Q: The target is a ubiquitin-like domain-containing protein from Thermoplasmata, with this sequence: MVRFTLKNITRDFSIRMDMPGDESIMEIRDTVEDYWGETDIVLVKDYYLLDFEKTVGEELADGDLVEIIPDPSMLRTSLYQVSER

The starting antibody Fv is: VH: DVQLQESGPSLVKPSQTLSLTCSVTGDSVSSGSWSWIRKFPGNRLEYMGYVSSDGRTRYNPSLKSRISITRDTSKNQYYLDLNSVTTEDTATYYCANGSPEYWGQGTLVTVSA VL: DIVLTQSPATLSVTPGNSVSLSCRASQSIIFVVHWYQQKSHESPRLLIKFTSILDSGIPSRFSGSGSGTDFTLSINSVETEDFGMYFCQQSYSFPRTFGGGTKLEIK

Predicted starting complex, target first:
Amino acid sequence: MVRFTLKNITRDFSIRMDMPGDESIMEIRDTVEDYWGETDIVLVKDYYLLDFEKTVGEELADGDLVEIIPDPSMLRTSLYQVSER
Amino acid sequence: DVQLQESGPSLVKPSQTLSLTCSVTGDSVSSGSWSWIRKFPGNRLEYMGYVSSDGRTRYNPSLKSRISITRDTSKNQYYLDLNSVTTEDTATYYCANGSPEYWGQGTLVTVSA
Amino acid sequence: DIVLTQSPATLSVTPGNSVSLSCRASQSIIFVVHWYQQKSHESPRLLIKFTSILDSGIPSRFSGSGSGTDFTLSINSVETEDFGMYFCQQSYSFPRTFGGGTKLEIK
Repeated sequence: MVRFTLKNITRDFSIRMDMPGDESIMEIRDTVEDYWGETDIVLVKDYYLLDFEKTVGEELADGDLVEIIPDPSMLRTSLYQVSER
Repeated sequence: DVQLQESGPSLVKPSQTLSLTCSVTGDSVSSGSWSWIRKFPGNRLEYMGYVSSDGRTRYNPSLKSRISITRDTSKNQYYLDLNSVTTEDTATYYCANGSPEYWGQGTLVTVSA
Repeated sequence: DIVLTQSPATLSVTPGNSVSLSCRASQSIIFVVHWYQQKSHESPRLLIKFTSILDSGIPSRFSGSGSGTDFTLSINSVETEDFGMYFCQQSYSFPRTFGGGTKLEIK
């Protein structure tokens, strides 16, 4: 189990996460959507991007702070459409 | 409300170890990551490395085995040791959180015989 | 290491005019670039993170754009308090690296 803080800067709110180390980073994104309804986000630790294809144990350690950032590529340059979701 | 302040000598002789302290208030050094950054004469910034929340460190390869970053959670401080300094290590040294978002005021360290 | 090249090295501007500062990366950093301001005798101040997201308390006359290797910091209607050094920084790949800076000065 890895314990970390998940901070939503936009809502000025944090939650504590306790996840198995073999859990996908993508499951954090699903938690954000379920809890705050936010999609098209990236997750960062110390402004380094977390890889959604890796596990919690590969990317995170106990006491880490993970921040939710809106994905700038969805806002500026992408032909990508948020509405497809 | 996070504040960082560097302390240590302003003059170090070549071949000696440069040792600096960062005192942190408004947050715990056991939470998040804590960094050292330096600014050379001529405005070149170099990220030196960090100590993470679990105590692991990561160092800029340019500094190889010369650098050590440690912490004392009971004093809420973290430290820079830079071994075998030369005049090329003359710079203003900043402590900062890992991002960095909050910076100390910086301390000029001159390496001179 | 990823090299960030900032241009111009010095930019002279009359207050009230708008400017753009360039940061070019030696390889794609997608959007993982941040901008700092440093005034004389002060520590760096974070302005913009992840290309375009203003840090809390930063005036809206600052904006950022770009992707891949080419990034821009724009200041609309420069104020006298804006003069100083501007640095870009990438955190796409360790170690973090900074650009050489652009000095913004009064014309």

A: Every structure here is modelled, and every verdict on binding is a prediction from a computed interface score, not a measurement.

Q: Numbering each chain sequentially, what do VL Val32→Trp and VL Ser52→Gly do in the first round?

A: The variant underperforms the starting design, our incumbent, by a wide margin in silico. Val32, in CDR-L1, rests against the target's Leu49, while Ser52, in CDR-L2, only grazes its Pro72. The variant has no reliable placement on the target, so explanations are inferences: tryptophan may overfill valine's space, or glycine may loosen its loop.

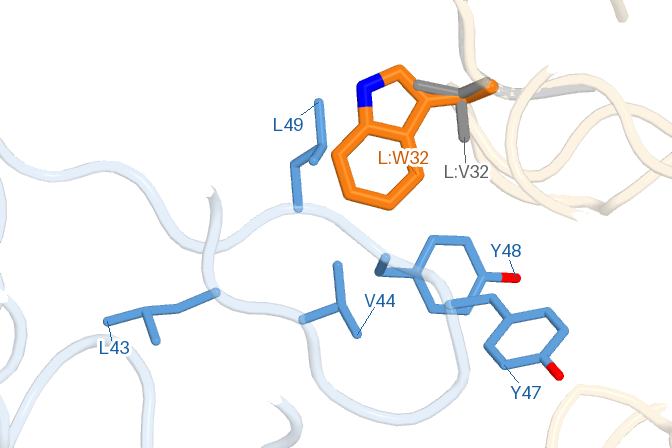
VL Val32→Trp is overlaid on the earlier pose near target Tyr47, Tyr48 and Leu49, with the old side chain gray, the new one orange and target residues blue. Only one of the repeated predictions is pictured each time, with dashes for its possible hydrogen bonds; only those that persist from model to model count as bonds in the text.

Q: What about VL Phe31→Asp with VL Lys49→Tyr?

A: That pair is far inferior by the score and yields no dependable pose. In the incumbent, Phe31 covers the target's Val42, Leu49 and Pro72, and framework Lys49 lies against its Tyr47. A carboxylate should suit that nonpolar patch poorly, though the new tyrosine could also crowd Tyr47.

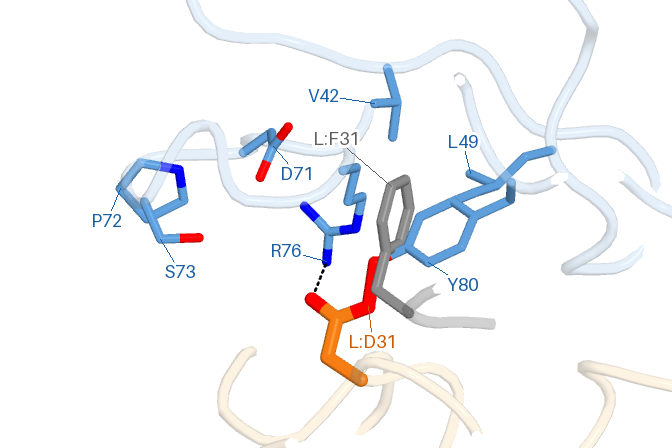
VL Phe31→Asp is shown with target Val42, Leu49 and Pro72.

Q: And VL His34→Tyr with VL Ser91→Gly?

A: It underperforms heavily in silico. His34 normally contacts the target's Tyr47. Ser91, in CDR-L3, hydrogen-bonds to that residue's backbone and nestles against both Tyr47 and Tyr48. The variant's placement is uncertain, but glycine has no hydroxyl to offer, and a larger ring at 34 may not fit.

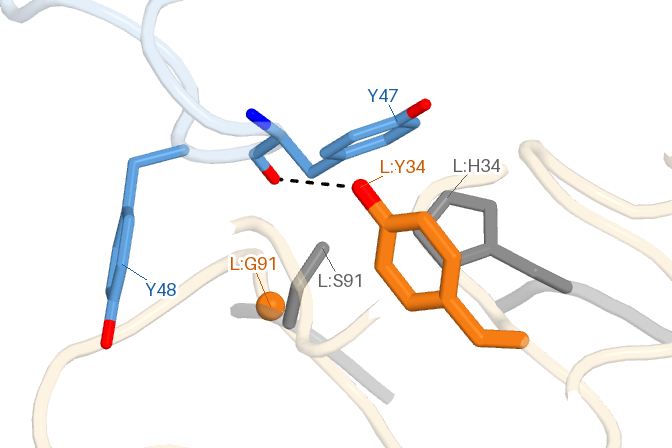
VL Ser91→Gly and VL His34→Tyr appear beside target Tyr47 and Tyr48.

Q: How does the combination of VH Ser53→Tyr, VH Gly98→His and VL Ser52→Asp fare?

A: By the score it is greatly inferior. VH Ser53, in CDR-H2, fits against the target's Gly63 and hydrogen-bonds to its Asp64 and the backbone of Asp62. VH Gly98 just brushes target Asp46. Tyrosine probably cannot reproduce serine's short-range bonds, but with three substitutions and no trustworthy pose, the cause stays open.

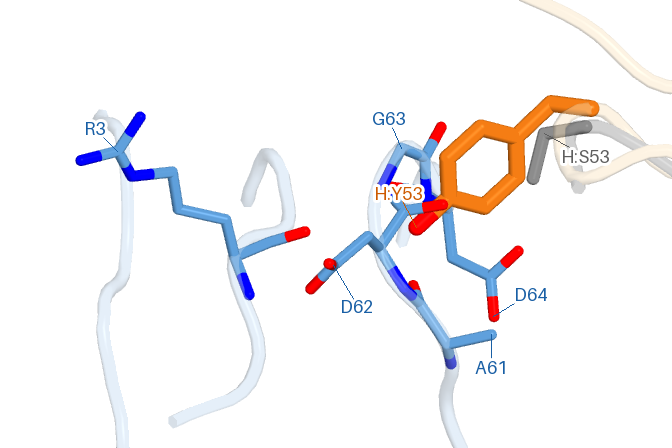
VH Ser53→Tyr is overlaid on the earlier pose by target Asp62, Gly63 and Asp64.

Q: What happens with VH Ser99→His and VL Ser91→Tyr?

A: The result is a large underperformance in silico, without a settled binding mode. Both serines, one from each CDR3, sit against the target's Tyr47. Rings in their place may take up the room that this tyrosine needs.

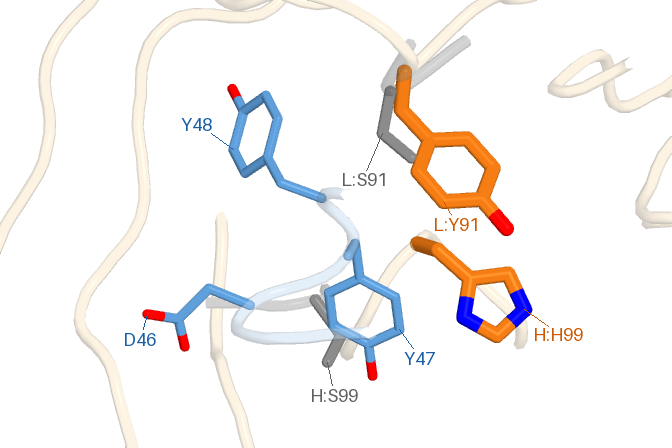
VL Ser91→Tyr and VH Ser99→His are shown with target Asp46, Tyr47 and Tyr48.

Q: How about VH Ser53→Gln plus VL Phe94→Trp?

A: This variant is inferior by the score, and the model cannot place it with confidence. Glutamine can hydrogen-bond, but may be too long to do so where serine meets the target's Asp62–Asp64 loop. VL Phe94 makes only glancing contact with target Tyr48, and the effect of enlarging it cannot be separated out.

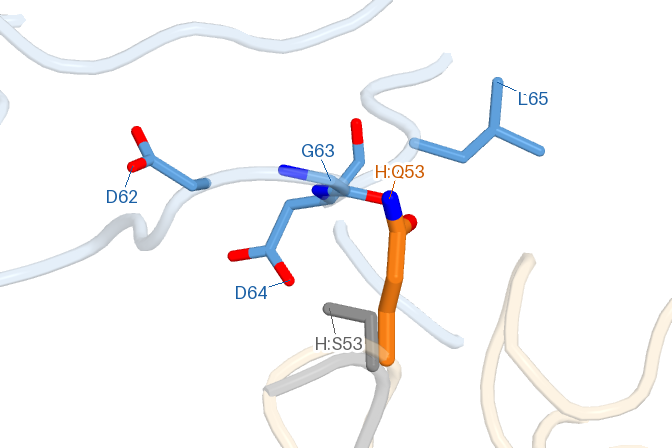
VH Ser53→Gln is overlaid on the earlier pose near target Asp62, Gly63 and Asp64.

Q: What comes of VH Gly32→Ser, VH Ser33→His and VL Phe94→Ser?

A: Together they underperform badly in silico, with no reliable pose. In CDR-H1, Gly32 skims the target's Gly63, and Ser33 hydrogen-bonds to its Asp46. Histidine may be too bulky to keep that bond, although the other two substitutions could contribute.

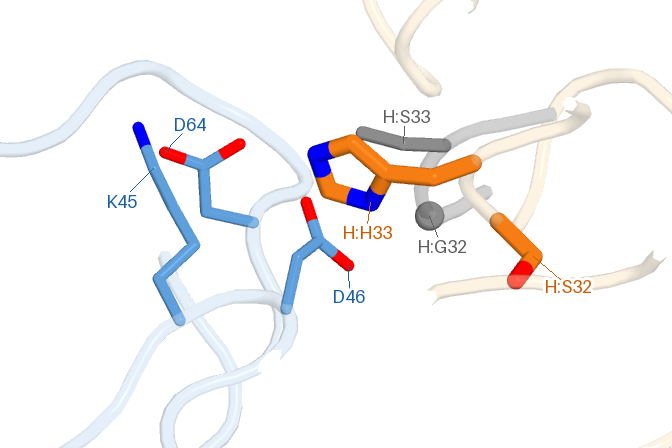
VH Ser33→His and VH Gly32→Ser are overlaid on the earlier pose near target Lys45, Asp46 and Asp64.

Q: And VL Ile30→Leu with VL Ser91→Leu?

A: The score rates it far inferior, and its docking is unresolved. Ile30 hardly reaches the target's Leu49, and its replacement is conservative. That makes position 91 the likelier culprit, since leucine adds bulk and cannot form serine's side-chain bond to the backbone of target Tyr47.

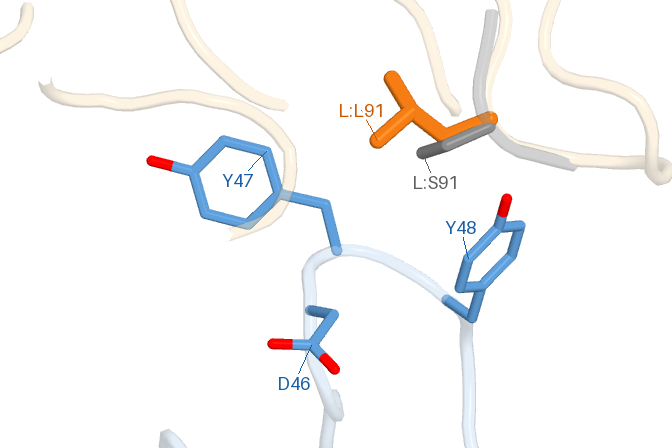
VL Ser91→Leu is overlaid on the earlier pose beside target Asp46, Tyr47 and Tyr48.

Q: What do VL Phe31→Tyr, VL Ser52→Thr and VL Ser91→Thr give?

A: They give a variant that underperforms in silico and lacks a dependable placement. Tyrosine retains the ring that faces the target's Leu49 and Pro72, and both threonines retain a hydroxyl. Even an added methyl might crowd position 91 against target Tyr47 and Tyr48, but this round cannot isolate that.

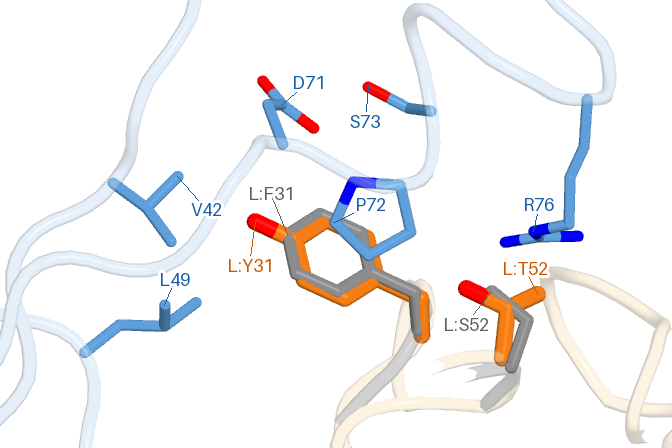
VL Phe31→Tyr and VL Ser52→Thr are overlaid on the earlier pose near target Val42, Leu49 and Pro72.

Q: How do VH Gly32→Ser, VH Ser52→His and VL Phe94→Glu compare?

A: They are inferior to the incumbent by the score, again without a clear pose. VH Ser52 has no persistent target contact, and the other two original residues touch only lightly, so the contacts do not explain the loss.

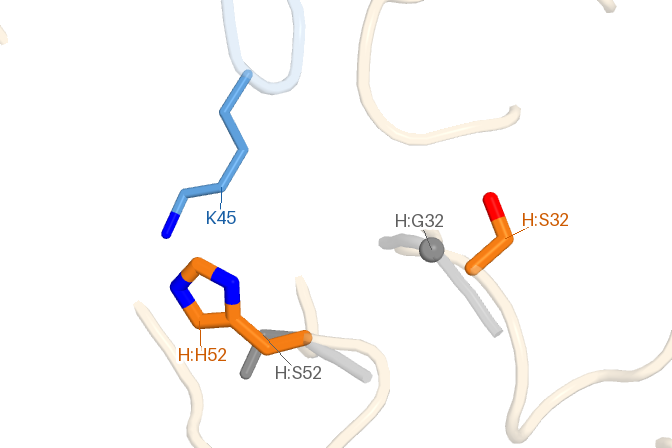
VH Ser52→His and VH Gly32→Ser are overlaid on the earlier pose near target Lys45.

Q: What about VL Phe31→Tyr with VL Ser52→Ile?

A: This pair outperforms the starting design in silico and becomes the incumbent. Tyr31 keeps the target's Leu49 and Pro72, and trades Val42 for Ser73. Where serine only grazed Pro72, Ile52 lies along the target's Leu75, Arg76, Thr77 and Ser78. The pose shifts, bringing VL Phe50 onto target Pro72, VL Ile53 onto Leu75 and VL Phe94 onto Tyr48.

Added nonpolar contact around the target's short helix plausibly helps, though neither substitution is tested alone. Tyr31 also appeared in the round with the threonines, so that loss probably came from one or both of them.

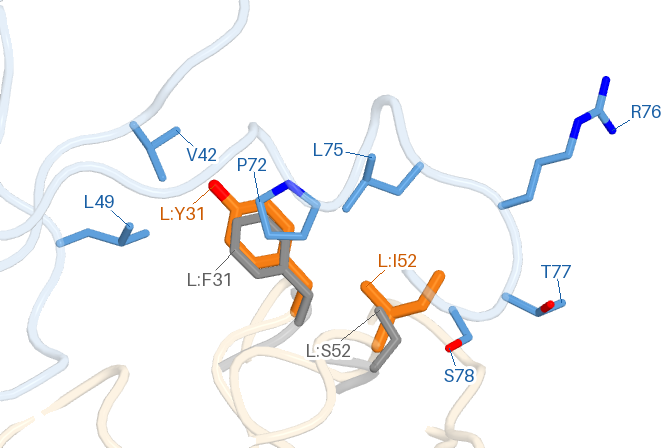
VL Phe31→Tyr and VL Ser52→Ile are shown with target Leu49, Pro72, Leu75 and Arg76.

Q: From there, what do VL Tyr31→Phe and VL Arg96→Gln do?

A: They underperform the new incumbent in silico. Phe31 still meets the target's Leu49 and Pro72 but misses Ser73. Arg96, in CDR-L3, hydrogen-bonds to the backbone of target Asp46 and leans on Tyr48, whereas Gln96 holds no steady contact. Elsewhere, VH Ser53 stops packing against target Gly63, VL Phe50 leaves Pro72, and VL Ile52 exchanges Thr77 for Pro72. Losing arginine's reach and charge near an acidic residue may matter most, but the reversion could share the blame.

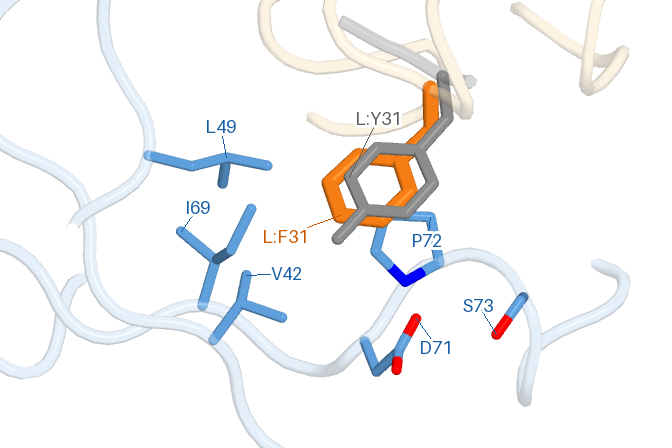
VL Tyr31→Phe is shown among target Leu49, Pro72 and Ser73.

Q: And VH Ser99→Ala with VL Ile52→Asp?

A: By the score the pair is markedly inferior, and no firm pose emerges. Alanine removes a hydroxyl beside the target's Tyr47. Aspartate replaces the hydrocarbon lying along its Leu75 to Ser78, which is plausibly costly despite the positive Arg76 nearby.

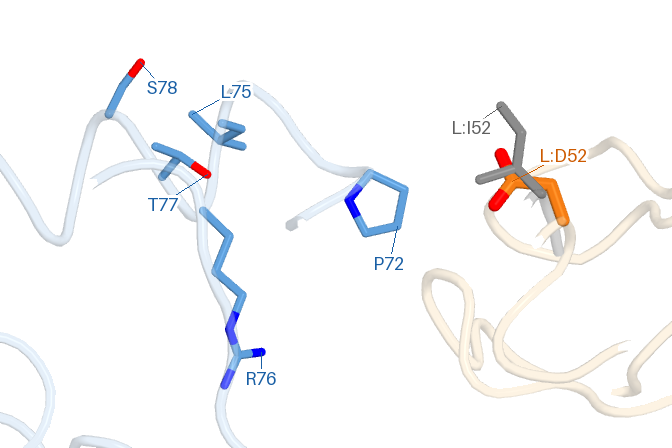
VL Ile52→Asp appears with target Leu75, Arg76, Thr77 and Ser78.

Q: How do VL Asp55→Asn and VL Ser93→Glu fare?

A: The variant is superior by the score, and both substitutions carry forward. Asp55 has no stable target contact, while Asn55 just brushes the target's Tyr80 and Gln81. Glu93 grazes target Tyr48 as the serine did. Moving a negative charge from CDR-L2 to CDR-L3 might help, but such faint contacts do not account for the gain.

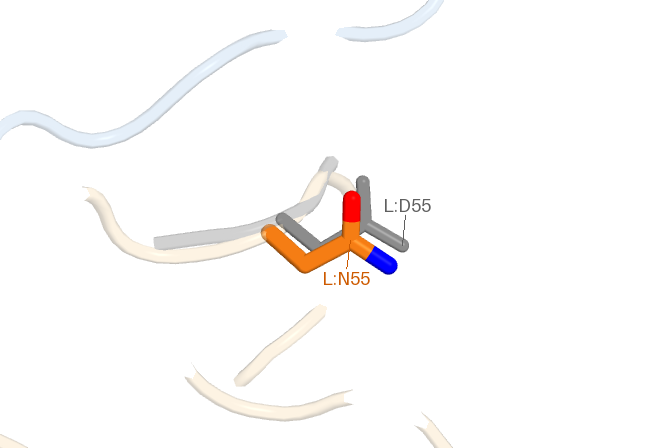
VL Asp55→Asn is shown with no target residue close enough to draw.

Q: What about VH Arg58→Asn, VH Pro100→Leu and VL Ile53→Met?

A: The trio outperforms the incumbent in silico and replaces it. Neither VH position contacts the target consistently, before or after. VL Ile53 rests on the target's Leu75, whereas the longer, flexible methionine reaches Ile69 on a strand. VH Ser99 also gains contact with target Asp46, perhaps because replacing the neighbouring proline relaxes CDR-H3. No single substitution can be credited.

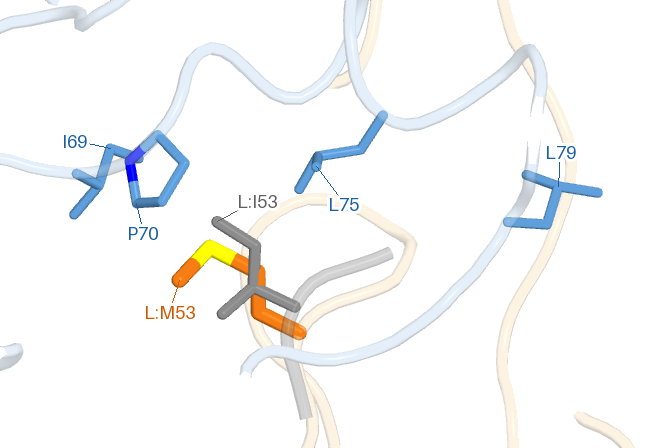
VL Ile53→Met is shown with target Ile69, Pro70, Leu75 and Leu79.

Q: Which design is best overall?

A: That last variant is far superior to the start by the score, though its predicted interface is only moderately confident. It carries VH Asn58 and Leu100, with VL Tyr31, Ile52, Met53, Asn55 and Glu93: VH: DVQLQESGPSLVKPSQTLSLTCSVTGDSVSSGSWSWIRKFPGNRLEYMGYVSSDGRTNYNPSLKSRISITRDTSKNQYYLDLNSVTTEDTATYYCANGSLEYWGQGTLVTVSA VL: DIVLTQSPATLSVTPGNSVSLSCRASQSIIYVVHWYQQKSHESPRLLIKFTIMLNSGIPSRFSGSGSGTDFTLSINSVETEDFGMYFCQQSYEFPRTFGGGTKLEIK

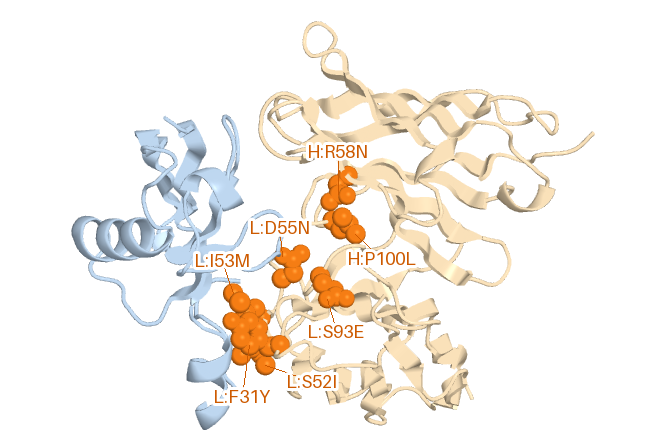
The whole final complex shows the target in pale blue, the binder in pale orange and side chains that differ from the start as orange spheres.

Q: What does this target want from a binder?

A: The predictions favor a close fit around its Asp46–Tyr48 loop. Target Tyr47 is surrounded by VL His34, Leu46, Lys49, Phe50 and Ser91, together with VH Ser99. VL Ser91 and Arg96 hydrogen-bond to that loop's backbone, and Arg96 also bonds to Tyr48. Small hydroxyl side chains suit the target's acidic loops, with VH Ser33 at Asp46 and VH Ser53 at Asp62–Asp64.

The target's nonpolar surface appears to want rings and hydrophobic chains: VL Tyr31 over Leu49 and Pro72, VL Val32 on Leu49, VL Phe50 across Val44, Ile69 and Pro72, VL Ile52 on Leu75 and VL Met53 on Ile69.

The predictions argue against aspartate at VL 31 or 52, extra bulk at VL 32 or 34, shortening VL Arg96, and replacing VL Ser91 or VH Ser33, Ser53 or Ser99. Each caution is provisional, because every round combines substitutions.